Client: The target is 2,3,4,5-tetrahydropyridine-2,6-dicarboxylate N-acetyltransferase from the Patescibacteria group, or a domain of it: MGTRFYHPSGIQIGDGTIIGEYATLDGRGRLTIGNHVDMASQVMLYTSEHDLGDAHFSPIIAPVTIEDYVFIGPRSIILPGVTIGKGAIVAAGAVVTKDVPTMTIVGGVPAKEIGKRAGDIGYRLGRAALFR

The starting design is a 93-residue minibinder: GRNVKVNVFIFELPDKIQVVINVKNDDVLASDLFKWLEKAFRKHFGKYKLEMSYEGNWIFITVFYDPEKDDADELTDKIAEVVKDVVEEFESA

The two are predicted to dock like this:
Amino acid sequence: MGTRFYHPSGIQIGDGTIIGEYATLDGRGRLTIGNHVDMASQVMLYTSEHDLGDAHFSPIIAPVTIEDYVFIGPRSIILPGVTIGKGAIVAAGAVVTKDVPTMTIVGGVPAKEIGKRAGDIGYRLGRAALFR
Amino acid sequence: GRNVKVNVFIFELPDKIQVVINVKNDDVLASDLFKWLEKAFRKHFGKYKLEMSYEGNWIFITVFYDPEKDDADELTDKIAEVVKDVVEEFESA
């Protein structure tokens, strides 16, 4: 069972980027994924809201941008309108509601800064190093 | 009553459903709506493990389910119904 796409013509994916299994990529509000991005399994990138079919719930469609060299941990959720800055790290299971600055490590529900990269930090870019 | 405006996101994952609600109103506190949501979720989904919190204008509710026992689509639909009912009741109060 593989990665799910919504509106694939709205999705751009850069060179050297790895997308894990069972991801959800939503291009309805334009999804831009940069170069050398590493996305782990079951990551959900949504550019639109869940339709509840009720006038009380305001619709939103807004772009998601994942800049170069970002790592997104497994089972993370990125909400519409979010930009994940170059080299940022999204920890496993995070729910990201706001932009993440460059070289910043975020985690939790909601995602909050839990660290910074100072260039060459002590992690390895790759699924095995971050799934544990 | 009050005019409540929210964005609601419901994400179905293999063993949990993540509900995220953004309260758009400047004159409605997420903490107030959260109290109503928390009561309703414990009433309707109390058999499930629940994690619930709010921060700023955002409300986060996680309903953990067993994919071997539970129908995720049915649970998602029920959760959406409860959220809608709570927002409508809160608006009328």
């Amino acid at each position: 069972m593989g990665t799910r796409f919504y509106h694939p013509s709205g999705i751009q994916i850069g060179d050297g980027t790895i997308i894990g299994e069972y991801a959800t990529l939503d291009g309805r509000g334009r999804l831009t994924i940069g170069n050398h991005v590493d996305m782990a399994s079951q990551v959900m990138l949504y550019t639109s809201e869940h339709d509840l079919g009720d006038a009380h719930f305001s619709p939103i469609i807004a772009p998601v941008t994942i800049e170069d060299y970002v790592f997104i941990g497994p089972r993370s959720i990125i909400l519409p309108g979010v930009t994940i800055g170059k080299g940022a790290i999204v920890a496993a299971g995070a729910v990201v509601t706001k932009d993440v600055p460059t070289m910043t490590i975020v985690g939790g529900v909601p995602a909050k800064e839990i660290g910074k990269r100072a260039g060459d930090i002590g992690y390895r870019l790759g699924r095995a190093a971050l799934f544990r | 009553g009050r005019n409540v405006k929210v964005n609601v996101f419901i994400f179905e994952l293999p063993d949990k459903i993540q509900v995220v609600i953004n309260v758009k109103n400047d004159d409605v506190l997420a903490s107030d709506l959260f109290k109503w949501l928390e009561k309703a979720f414990r009433k309707h989904f109390g058999k499930y493990k629940l994690e619930m919190s709010y921060e700023g204008n955002w409300i986060f509710i996680t309903v953990f389910y067993d994919p071997e026992k539970d129908d995720a689509d049915e649970l998602t639909d029920k959760i959406a119904e409860v959220v809608k009912d709570v927002v409508e009741e809160f608006e009328s109060a």

Where do they meet?

Consultant: The binder's first strand runs along the target's loop from E49 to I60, then reaches a hydrophobic patch formed by the target's M44, Y46, I77 and L79. Neighbouring strands cover target V95, V109 and P110, while the second helix rests on target F57. All structures and outcomes here are computed predictions, without experimental backing.

Client: Binder K39, in the first helix, has no stable target contact. If we make K39→P, do we lose affinity?

Consultant: Yes, predicted affinity falls, and no reliable binding pose emerges. Proline probably disrupts the helix, so we keep the starting design.

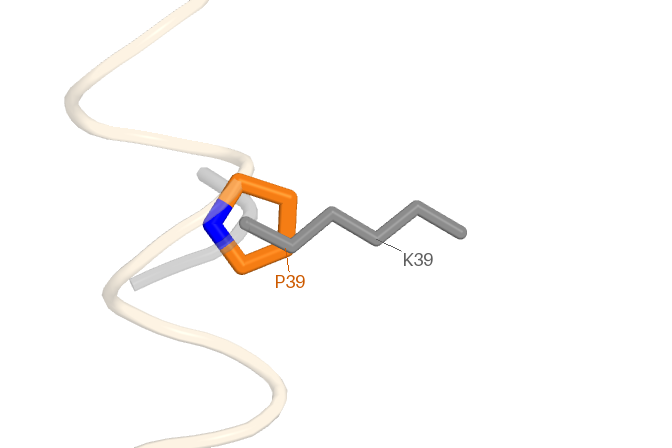
K39→P, with the old side chain gray and the new one orange; target residues, blue in close-ups, are too distant to appear here. These views use one predicted model apiece and draw its polar contacts as dashes; the text counts only contacts that most of the models share.

Client: Binder L13, in the first strand, only grazes target Q42, M44, R75 and I77. Is L13→F expected to increase affinity?

Consultant: Yes, an increase is expected, making this the best design so far. F13 packs against target M44, R75 and I77, probably filling space that leucine leaves open. Binder V6 also gains a backbone hydrogen bond with target H56.

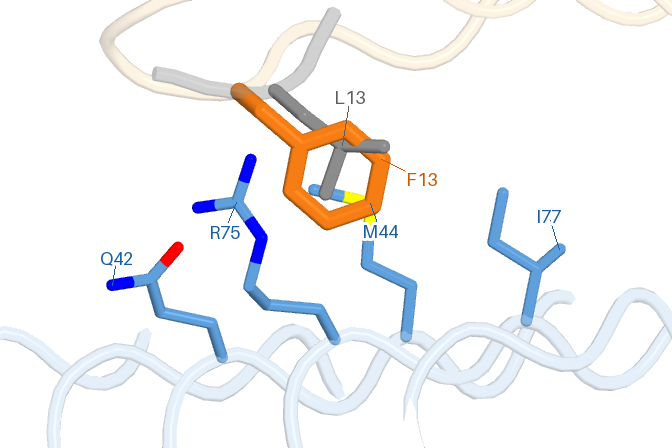
L13→F beside target Q42, M44, R75 and I77.

Client: Binder V20, in the second strand, brushes target L79 and V95. True or false: V20→Y weakens binding.

Consultant: True, predicted binding is far weaker, so valine stays. The variant has no dependable pose to interpret, though tyrosine may be too bulky here.

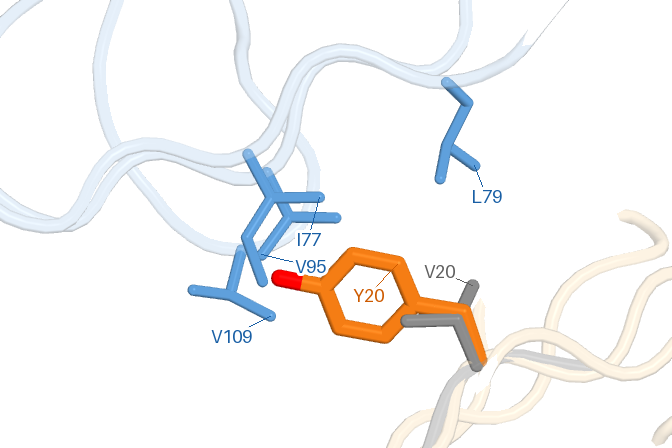
V20→Y laid onto the earlier pose, with target I77, L79, V95 and V109.

Client: In the binder's first strand, V8 contacts target L52 and F57 and makes backbone hydrogen bonds to E49 and H50. In its third, E55 meets target P110 and forms a salt bridge with K112. How would a variant with V8→L and E55→D fare?

Consultant: Likely better than the best design so far, so both carry forward. L8 keeps the packing without those hydrogen bonds, D55 keeps both partners, and binder V83 now reaches target F57. A snugger fit there may help, but neither mutation can be credited alone.

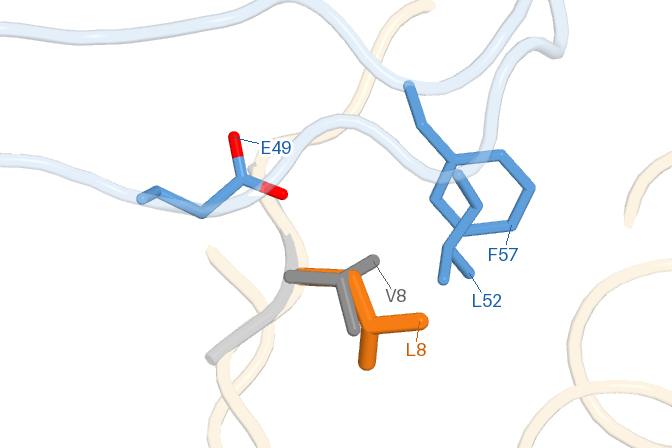
V8→L beside target E49, L52 and F57.

Client: Binder L8 now lies against target L52 and F57. If we make L8→H, do we lose affinity?

Consultant: Yes, predicted affinity falls sharply. Histidine touches the same residues, but its polar ring is probably a poor match for these greasy side chains.

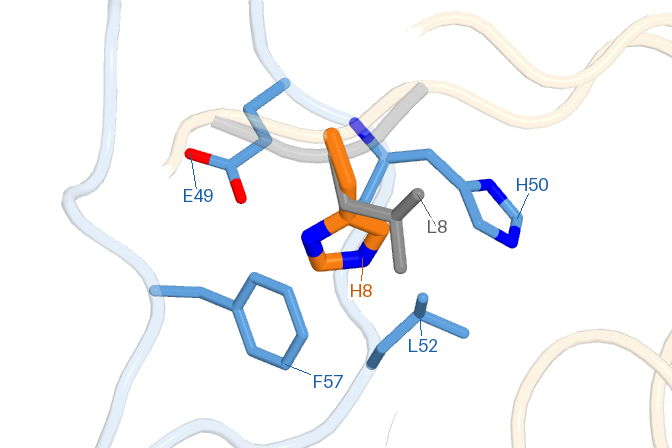
L8→H beside target E49, H50, L52 and F57.

Client: At that same spot, is L8→Y expected to increase affinity?

Consultant: No; little change is expected, and L8 stays. Tyrosine keeps the packing and restores the backbone bonds to target E49 and H50. Since this larger ring fits, histidine's problem seems to be polarity rather than size.

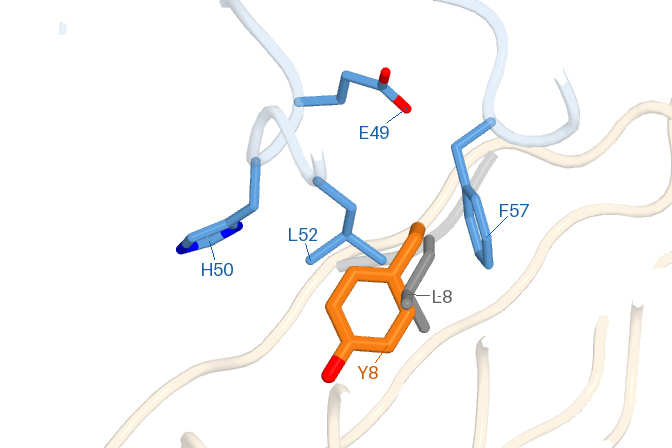
L8→Y beside target E49, H50, L52 and F57.

Client: In the binder's third strand, S53 skims target V109, while D55 contacts target P110 and pairs with K112. True or false: S53→V with D55→Q weakens binding.

Consultant: True, modelled binding becomes much weaker. V53 makes only glancing contact, and Q55 stays against P110 but loses the salt bridge. The missing charge is a plausible cause, though this variant cannot separate the mutations. Neither is kept.

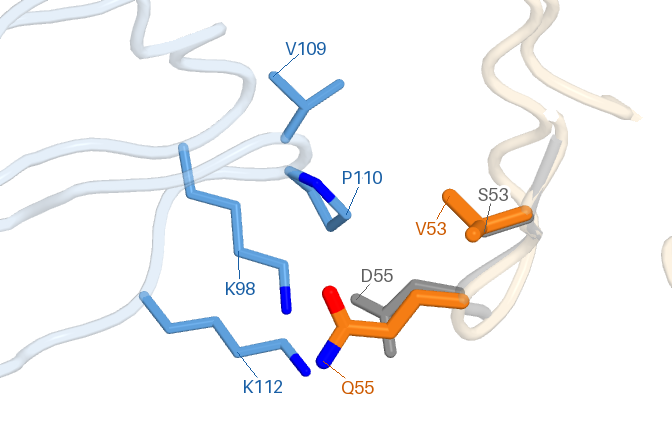
S53→V and D55→Q near target K98, V109, P110 and K112.

Client: Binder F11, in the first strand, covers target M44, Y46, I77 and L79. Were the binder to carry F11→I, how would it fare?

Consultant: Likely on par with the best design so far, which retains F11. Isoleucine loses L79 but reaches the others, suggesting that a smaller hydrophobic side chain can suffice.

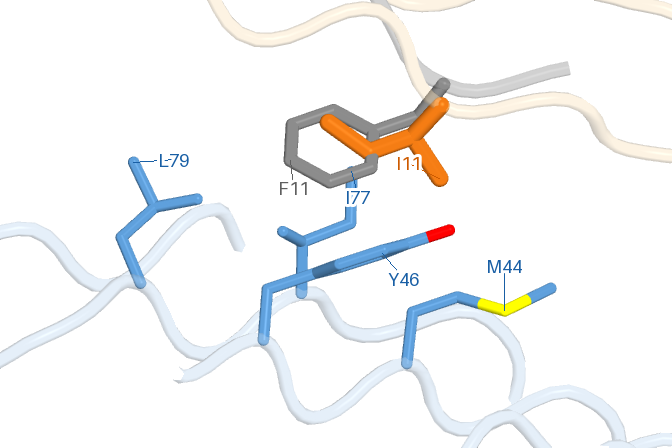
F11→I against target M44, Y46, I77 and L79.

Client: Binder V4, in a loop, grazes target H56. Binder V6, in the first strand, rests on target F57 and pairs with the backbone of H56 and S58. If we make V4→H and V6→R, do we lose affinity?

Consultant: Yes, a large loss is predicted, so both valines stay. H4 remains peripheral, R6 loses the backbone bond to H56, and binder K84 leaves F57. The fit along this target loop probably loosens, through either mutation or both.

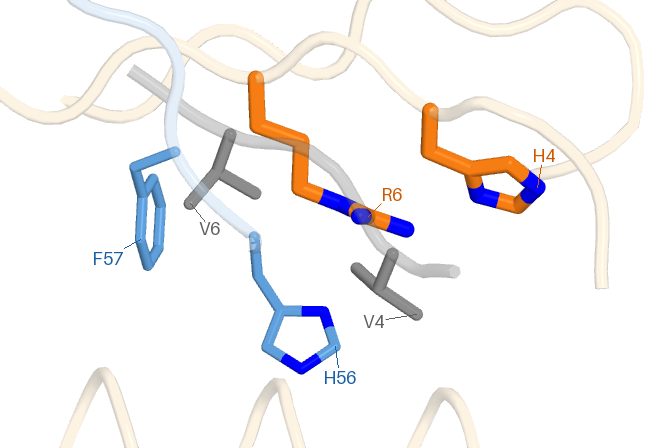
V4→H and V6→R beside target H56 and F57.

Client: Binder I10, in the first strand, now has no lasting target contact. Is I10→K expected to increase affinity?

Consultant: Yes, an increase is expected, and K10 joins the best design so far. Lysine finds no stable partner either, and binder L8 loses contact with target L52, so the contacts don't explain the gain.

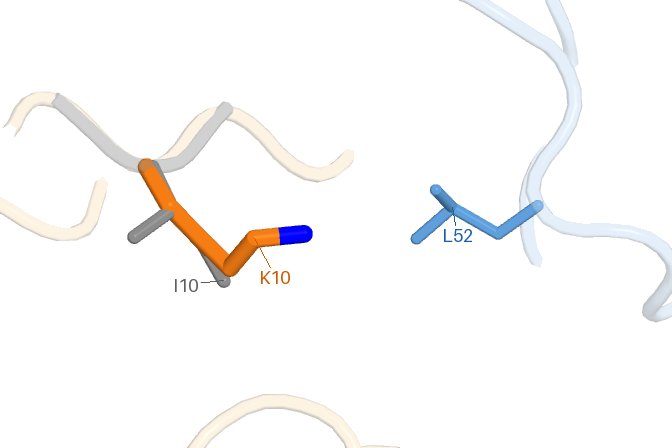
I10→K near target L52.

Client: Binder D55 still meets target P110 and K112. True or false: D55→I weakens binding.

Consultant: True, predicted binding is far weaker, so aspartate stays. Like glutamine, isoleucine touches P110 but cannot form the salt bridge. This single mutation strengthens the case for a negative charge opposite K112.

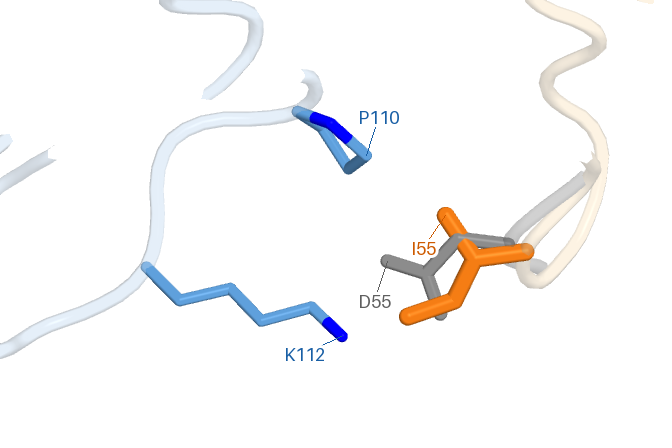
D55→I beside target P110 and K112.

Client: Binder V87, in the second helix, leans on target H56. How would a variant carrying V87→Y fare?

Consultant: Likely worse than the best design so far. Tyrosine still meets H56, but binder K5 and V6 lose their hydrogen bonds to the target backbone at A55 and H56. The larger ring may nudge that loop away, and we keep valine.

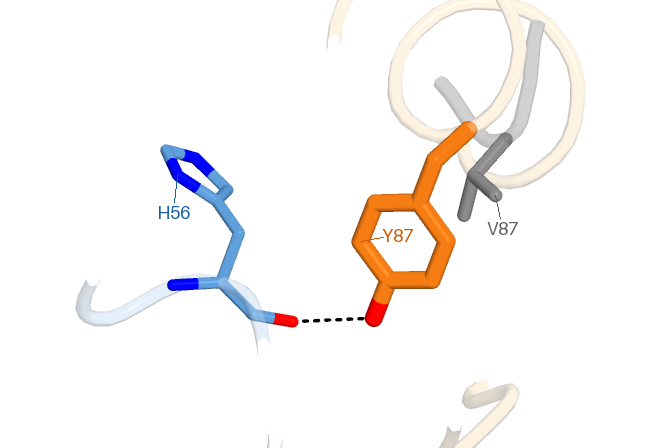
V87→Y beside target H56.

Client: Binder F9, in the first strand, nestles among target E49, I60, L79 and P80. If we make F9→M, do we lose affinity?

Consultant: Yes, computed affinity falls, so F9 stays. Methionine reaches E49 and L79 but misses I60 and P80. The broad ring probably fills this site better than a slender, flexible chain.

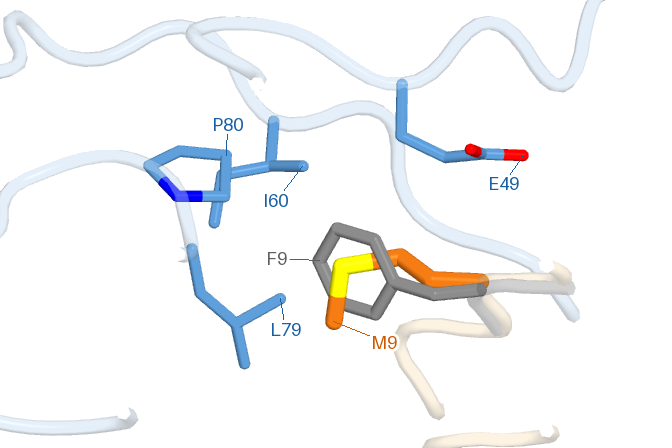
F9→M among target E49, I60, L79 and P80.

Client: Binder E12, in the first strand, hardly reaches target M44. Is E12→K expected to increase affinity?

Consultant: No; no real change is expected, and E12 stays. Lysine is equally peripheral, which may be why reversing the charge matters little.

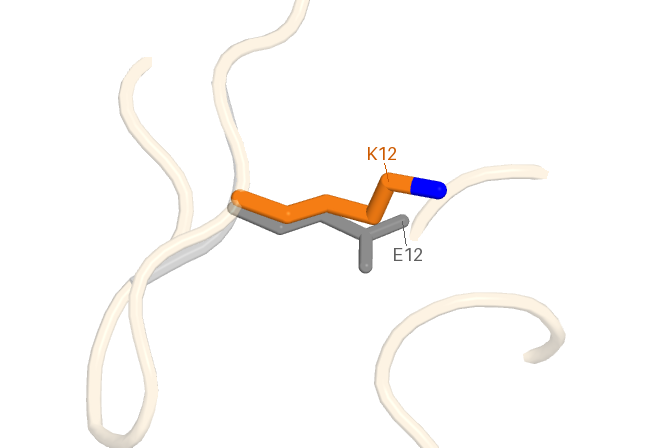
E12→K, with no target residue close enough to draw.

Client: Binder E88, in the second helix, touches target H56 and sits near the similarly charged target D54. True or false: E88→I weakens binding.

Consultant: False; predicted binding barely shifts, and E88 stays. Isoleucine removes the like-charge pairing but gives up most of the H56 contact, so the effects may cancel.

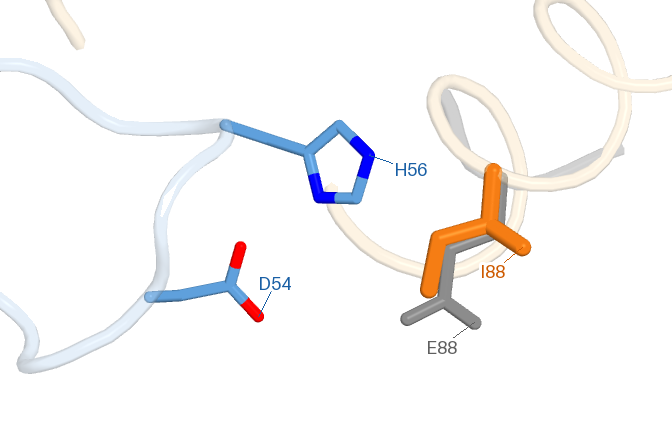
E88→I near target D54 and H56.

Client: Binder F9 contacts target E49, I60, L79 and P80, and binder Q18, in the second strand, covers target I77 and V95. Were the binder to carry F9→A and Q18→H, how would it fare?

Consultant: Likely far worse than the best design so far, so neither is kept. A9 merely brushes E49, and H18 retains only I77. Losing the ring probably hurts, as the methionine variant suggests, but Q18→H may contribute.

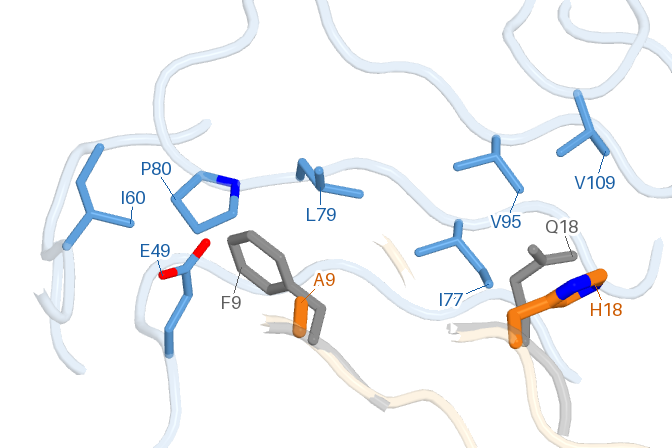
F9→A and Q18→H with target E49, I60, I77, L79, P80 and V95.

Client: Binder V20 still lightly touches target L79 and V95. If we make V20→F, do we lose affinity?

Consultant: Yes, predicted affinity drops steeply. Phenylalanine packs against target I77 and V95, but binder Q18 loses both and binder F60 loses V95. Together with the tyrosine result, this suggests that a large ring crowds its neighbours.

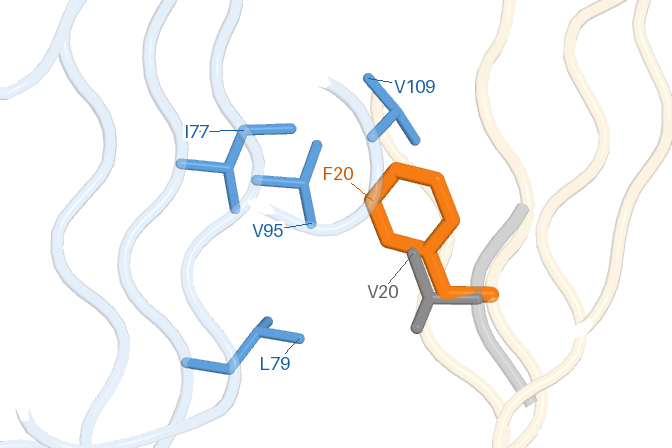
V20→F beside target I77, L79, V95 and V109.

Client: Which design comes out best overall?

Consultant: The one carrying V8→L, I10→K, L13→F and E55→D. It is predicted to be far better than the start, with a confidently modelled interface: GRNVKVNLFKFEFPDKIQVVINVKNDDVLASDLFKWLEKAFRKHFGKYKLEMSYDGNWIFITVFYDPEKDDADELTDKIAEVVKDVVEEFESA

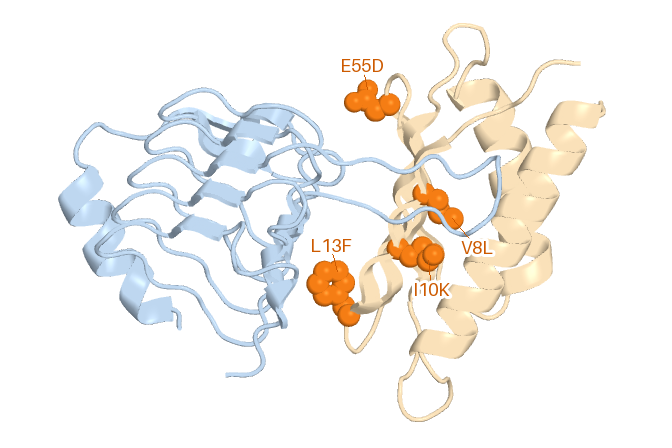
The final complex, with the target pale blue, the binder pale orange and side chains that differ from the start as orange spheres.

Client: What does this target want from a binder?

Consultant: The predictions favor a first strand that pairs with the target backbone at H56 and S58 and offers hydrophobic side chains. On the binder, that means phenylalanine at 9 and 13, phenylalanine or isoleucine at 11, and leucine or tyrosine at 8, facing target F57. They also favor an acidic residue at 55, opposite target K112, and lysine at 10 for unclear reasons.

Binder W58 and F60 extend the packing around target T97, while binder D15 and K84 form salt bridges with target R75 and D54, though no variant tests these positions.

In the binder, the predictions argue against proline at 39, histidine at 8, smaller side chains at 9, bulky rings at 20 or 87, losing the charge at 55, and combining histidine at 4 with arginine at 6.